Scientist: A methionine on a short helix stands out at this site on the FixH family protein from Corallococcus. Our binder is a 63-residue minibinder.

The target sequence is MTKALLMGMLLWSATSLAATVGTVTSASGRIRVEVLSETTPLRRGVQTFQVRVTDATSGKPVPGVVLAVQPWMPAMNHGISEVPHVTARDPGTFDVSDADLFMPGVWELRFTLKGTVEDSATVTLKLGR

The starting design is SEEALRRLVEEMDRVKMIVFRRIVEELKRRGASPEEIDRALRIAERDILLIYGTLYLAIEEAQ

Modelled complex:
Amino acid sequence: MTKALLMGMLLWSATSLAATVGTVTSASGRIRVEVLSETTPLRRGVQTFQVRVTDATSGKPVPGVVLAVQPWMPAMNHGISEVPHVTARDPGTFDVSDADLFMPGVWELRFTLKGTVEDSATVTLKLGR
Amino acid sequence: SEEALRRLVEEMDRVKMIVFRRIVEELKRRGASPEEIDRALRIAERDILLIYGTLYLAIEEAQ
């Protein structure tokens, strides 16, 4: 009885985990930027996703980062008018909301990292019709 | 072709300017605030980008 309950709880927790959407090394090569979402692939419309910022060598979270993102449509040479809202959760972990990925095709999530570091990274997405 | 896609994006820029001018003229006539005008321009820009972005993909996929 008790063991079956614990197994059930672990199974339900595992099904709620976010999956990796994309991972890149930053422009300097020192930082790894990973995008995660419970919805994979990301869809057209207003999306929410998570970002993990780690040291590329050690894999440990980088503290003191101020993260910003500009979703960009390279085919149109244009970004979205209202930048997404970024909320820090834990060191090196962020929630991104209000990412209005309204157009099908290729998007670039252009990240700027400031604070304890000065860096940039771009994660490329391809959205379906 | 690449030229057709380039011309499409150039057309989009021209259409944006025409639409923006018409929106500003009409909303100013109605006494709209600067904030109301800005919101209307943002909505129009998003819609124009969607229309032309969709056409761009249709041309690309037909190749």

How do they meet?

Colleague: That methionine, the target's Met76, touches Val9 and Met12 on the binder's first helix and Leu49 and Tyr56 on its second. The second helix also reaches the target's His78, Asp100, Phe102 and Pro104. Every structure and outcome here is computed, not measured.

Scientist: What does L49Q+L50Y do on the second helix?

Colleague: It is predicted to be severely damaging, and no reliable pose emerges. Leu49 lies against the target's Met76, His78 and Phe102, and Leu50 against Phe102. A polar amide and a bulky ring probably suit that greasy patch poorly.

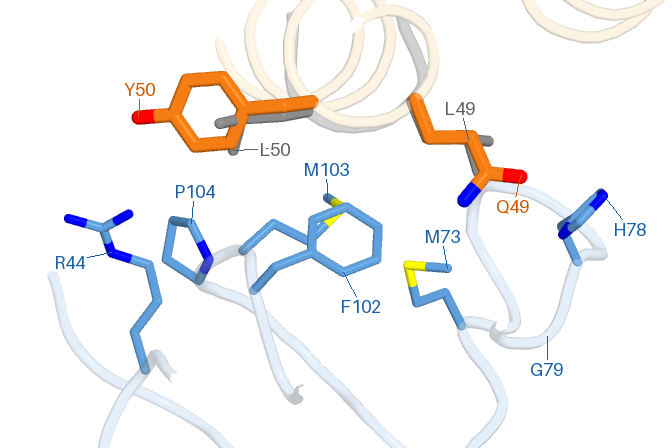
L49Q+L50Y near the target's His78 and Phe102, with old side chains gray, new ones orange and target residues blue. Here and below, any dashes link polar atoms that lie close in one sampled model; some don't hold up in repeat predictions, and the text doesn't count them.

Scientist: And L5K+D38E, one swap on each helix?

Colleague: That is predicted to be tolerated, with no real gain. Neither position touches the target steadily, before or after. We keep the start as the working design.

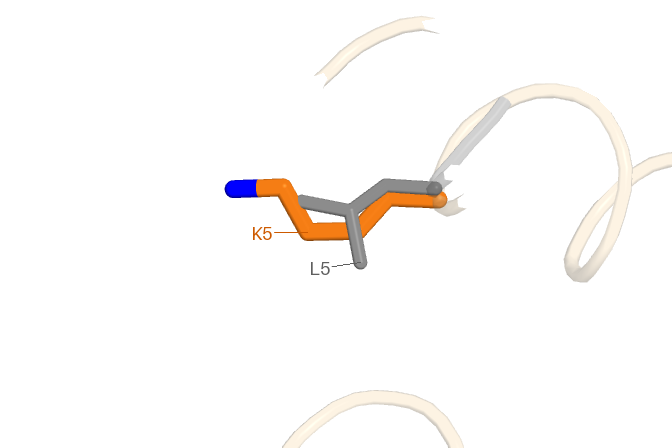
L5K, with no target residue close enough to draw.

Scientist: How about E45Q+L49R+G53W?

Colleague: The prediction is harmful, and the binder sits differently. Glu45's hydrogen bond to the target's His78 gives way to Gln45 resting on Phe102 and Met103. Arg49 lands beside the target's Arg44, a likely repulsion, and Trp53 finds no lasting partner.

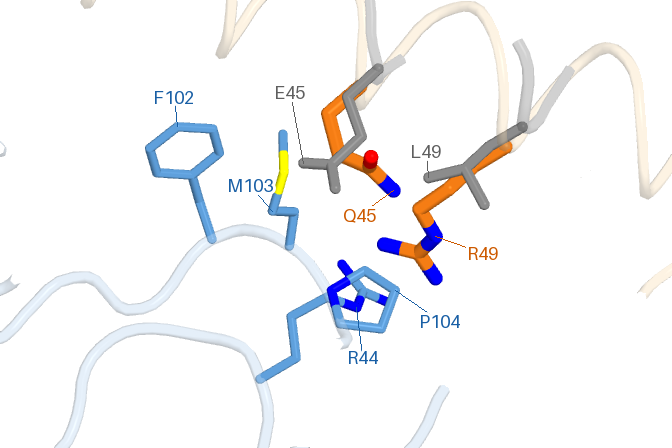
L49R and E45Q near the target's Arg44 and Phe102, with the old binder laid onto the new pose.

Scientist: What about T54I+L57N+E61T, toward the binder's C-terminus?

Colleague: It is predicted to be damaging, with the placement uncertain. Thr54 only grazes the target, but Leu57 covers its Pro104 and Glu61 forms a salt bridge with its Arg129. Losing either the hydrocarbon or the charge could matter.

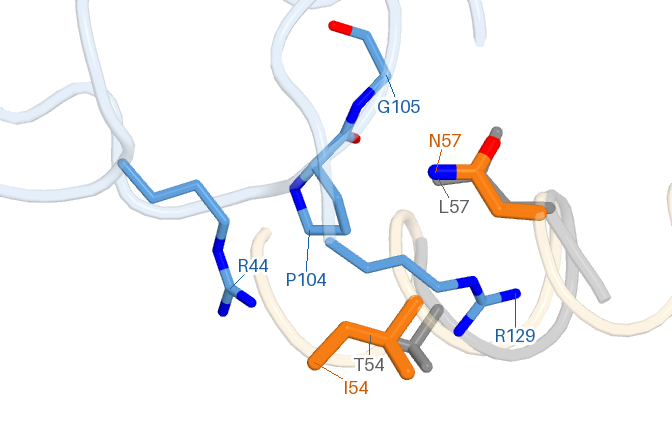
L57N and T54I laid onto the earlier pose, near the target's Pro104 and Arg129.

Scientist: Suppose we make R42K+L49M+Y56K?

Colleague: That variant is predicted to be harmful. In an altered pose, Lys42 pairs with the target's Asp100 and touches Phe102, whereas Arg42 lay on Ser81. Met49 and Lys56 lose their predecessors' hold on the target's Met76, which the new salt bridge apparently cannot offset.

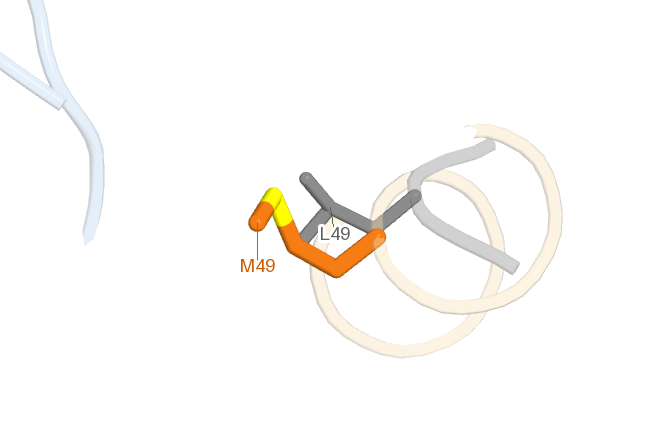
L49M, with the old binder laid onto the new pose and no target residue close enough to draw.

Scientist: And R42N+L49F+Y56W at those same positions?

Colleague: Very damaging, by prediction, with no dependable docking. Leu49 and Tyr56 both rest on the target's Met76, and larger rings may not fit there, though shortening Arg42 could contribute.

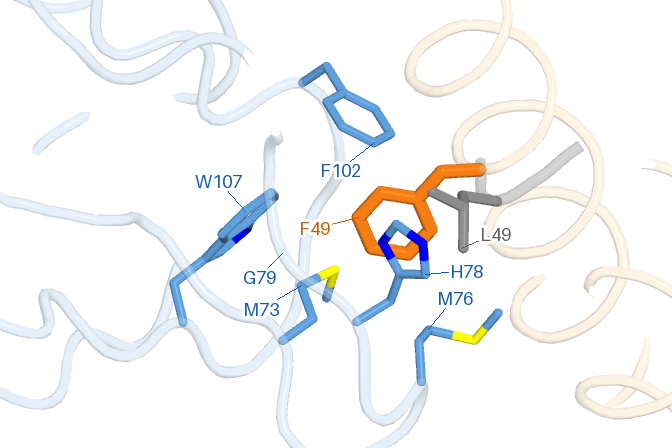
L49F near the target's Met76, His78 and Phe102.

Scientist: What happens with R42K+E45K+Y56H?

Colleague: It is predicted to be highly harmful, leaving the binding mode unresolved. Lysine cannot accept a hydrogen bond from the target's His78 as Glu45 can, and histidine offers the target's Ala75 and Met76 a smaller, more polar ring than Tyr56.

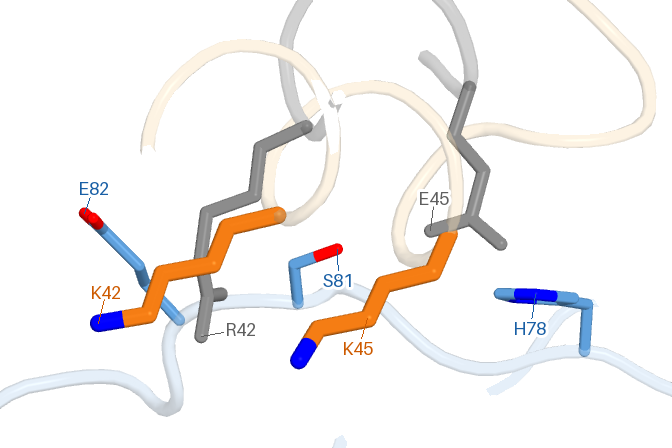
E45K and R42K laid onto the earlier pose, near the target's His78, Ser81 and Glu82.

Scientist: How does Y52F+L57K fare?

Colleague: This pair is predicted to be badly damaging, and no pose is convincing. Tyr52 merely brushes the target's Met76, so I suspect the charge replacing Leu57 against Pro104, although neither swap appears alone.

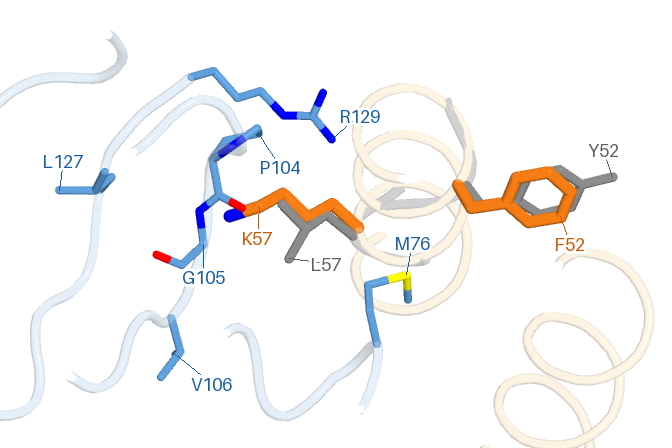
L57K and Y52F laid onto the earlier pose, near the target's Met76 and Pro104.

Scientist: What about M12K+R21E on the first helix?

Colleague: It is predicted to be advantageous, and becomes the working design. Like Met12, Lys12 lies along the target's Met76, but its amine adds a hydrogen bond to that residue's backbone. Leu57 also picks up the target's Met103. Position 21 makes no steady contact either way, so Lys12 is the likelier cause, though that is unproven.

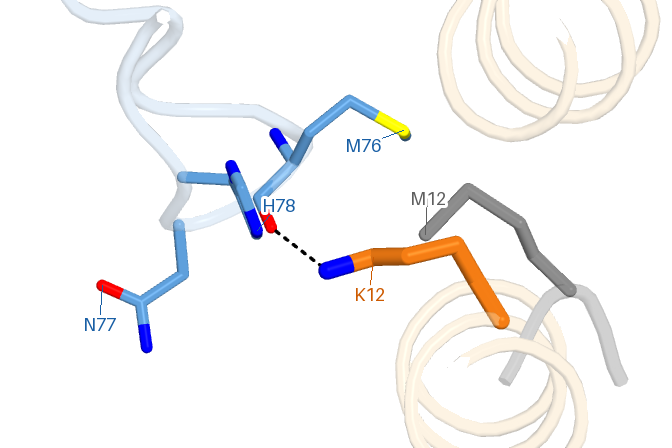
M12K beside the target's Met76, Asn77 and His78.

Scientist: From there, E45Q+G53H+Y56F?

Colleague: The variant is predicted to be severely harmful and has no trustworthy pose. In the working design, Glu45 leans on the target's His78 and hydrogen-bonds to Ser81. Removing its charge may weaken that bond, while histidine may crowd the target's Met76 and Met103 beside Gly53. Tyr56 loses its hydroxyl too.

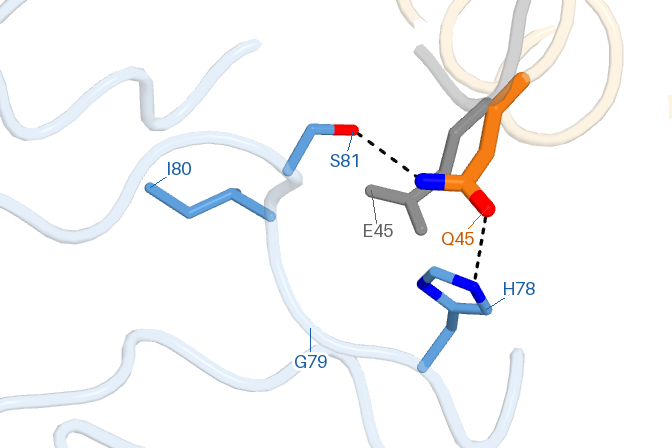
E45Q near the target's His78 and Ser81.

Scientist: And V9A+L49F?

Colleague: That is predicted to be very damaging, with no clear docking position. Both original residues touch the target's Met76. Alanine may leave a gap on one side while phenylalanine overfills the other.

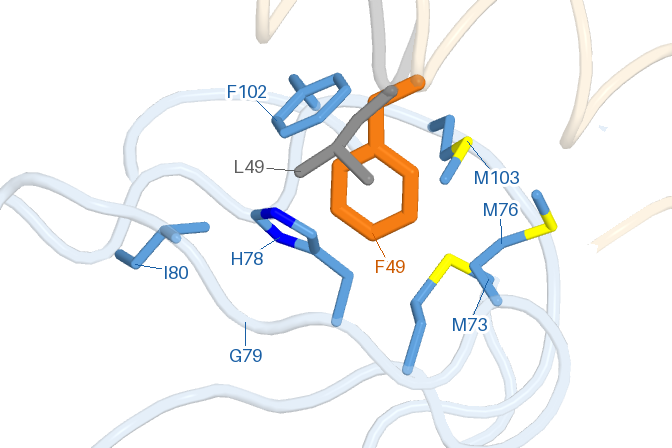
L49F near the target's Met73, Met76, His78 and Phe102.

Scientist: What of the neighboring swaps E45H+R46L?

Colleague: Together they are predicted to be highly harmful, and the complex is poorly defined. Arg46 rests on the target's Phe102 while forming a salt bridge with Asp100, which leucine cannot do. Histidine may also fail to reproduce Glu45's bond to the target's Ser81.

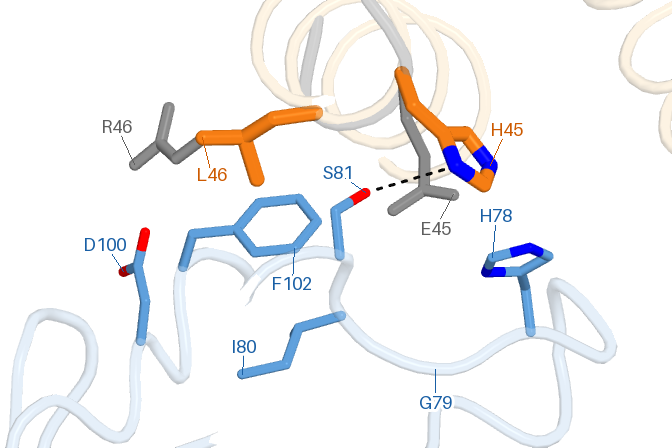
E45H+R46L near the target's Ser81, Asp100 and Phe102.

Scientist: How about K16M+K28R on the first helix?

Colleague: The prediction is helpful, so both swaps join the working design. Lys16 hydrogen-bonds to the target's His78, whereas Met16 packs against it, perhaps covering it without the cost of stripping water from a charge. Arg42 gains contact with the target's Glu82. Position 28 has no regular partner, but its share isn't isolated.

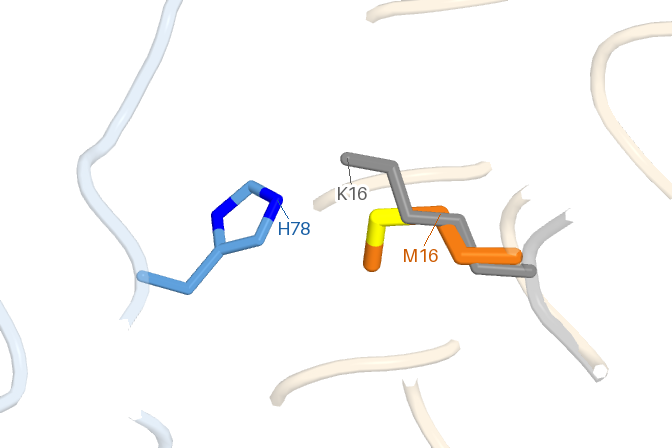
K16M beside the target's His78.

Scientist: And M17F+V24I+A58R, spanning both helices?

Colleague: These are predicted to be advantageous, and all three carry forward. None touches the target consistently, before or after, so the contacts don't explain the gain.

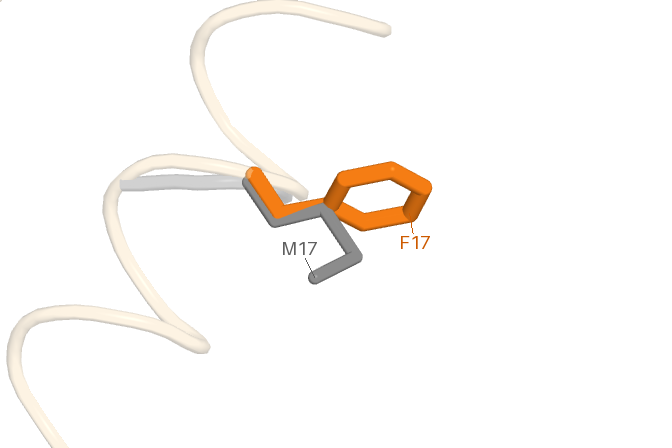
M17F, with no target residue close enough to draw.

Scientist: What does G53W+L57R do?

Colleague: It is predicted to be severely damaging. Trp53 does settle on the target's Met103 and Pro104, even hydrogen-bonding to the Pro104 backbone. But Arg57 abandons Leu57's contacts with both, and Glu45 loses its packing and backbone hydrogen bond at the target's Ser81. The new contacts seem to cost more than they bring.

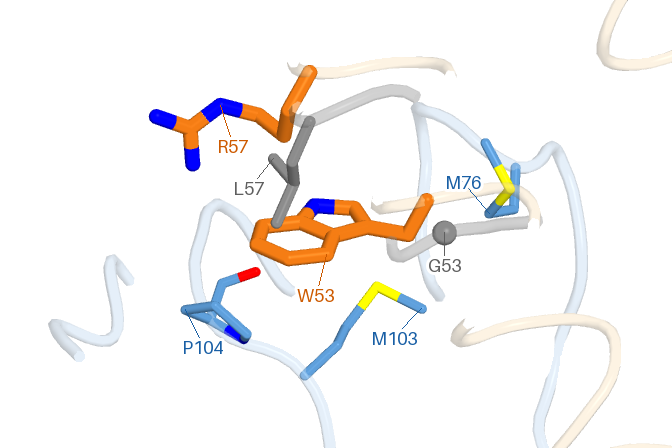
G53W+L57R near the target's Met76, Met103 and Pro104.

Scientist: And L49Y+G53V?

Colleague: Very harmful is the prediction, without a credible pose. Leu49 now nestles among the target's Met73, Met76, His78 and Phe102, and Gly53 sits one helical turn away. Enlarging both plausibly holds the helix off the surface.

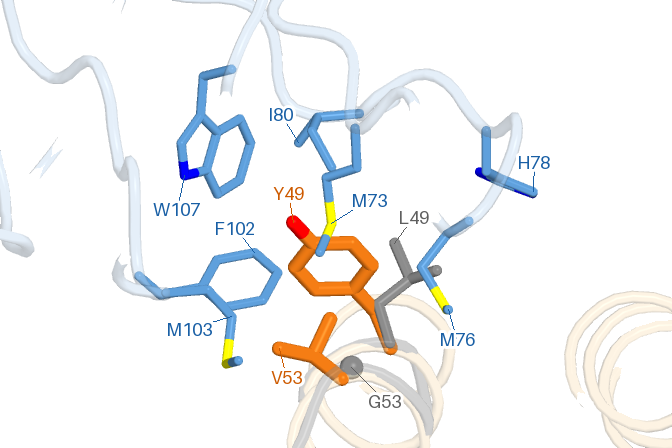
L49Y+G53V laid onto the earlier pose, near the target's Met73, Met76, His78 and Phe102.

Scientist: What about R42D+E45D?

Colleague: That is predicted to be strongly damaging, and the binder shifts. Arg42 leaves the target's Glu82, and Glu45's hydrogen bonds to the side chain and backbone of Ser81 disappear. Asp42 and Asp45 instead pair with the target's Arg44 and Arg129, respectively. Aspartate may be too short for the original bonds, and the added negative charge may favor those arginines.

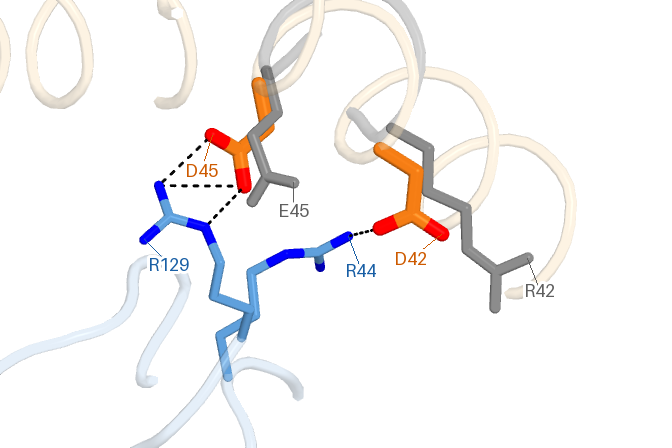
E45D+R42D near the target's Arg44 and Arg129, with the old binder laid onto the new pose.

Scientist: Which design is best overall?

Colleague: The one carrying M12K+K16M+M17F+R21E+V24I+K28R+A58R. It is predicted to be far better than the start, with a confidently modelled interface.

Its sequence is SEEALRRLVEEKDRVMFIVFERIIEELRRRGASPEEIDRALRIAERDILLIYGTLYLRIEEAQ

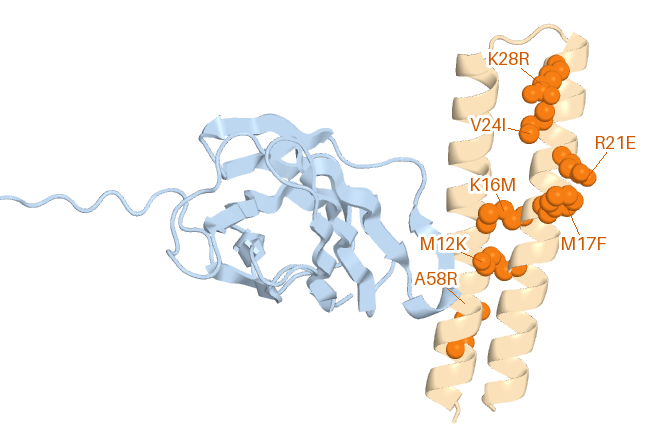
The final complex, with the target pale blue, the binder pale orange and side chains that differ from the start as orange spheres.

Scientist: So what does this target want from a binder?

Colleague: The predictions favor a close-fitting nonpolar center. Leu49 fills the space among the target's Met73, Met76, His78 and Phe102. Val9 and Tyr56 flank Met76, Leu50 covers Phe102 and Met103, and Leu57 covers Met103 and Pro104.

Around that center, they favor long side chains that both pack and bond: Glu45 to the target's Ser81, Arg46 to Asp100 and Lys12 to the Met76 backbone. Met16 lies on the target's His78, and Arg42 on Glu82.

Because the swaps come in groups, individual blame is an inference. Still, the predictions argue against replacing Leu49 or Tyr56, enlarging Gly53, putting polar or charged residues at 57, or changing Glu45, even to aspartate or glutamine.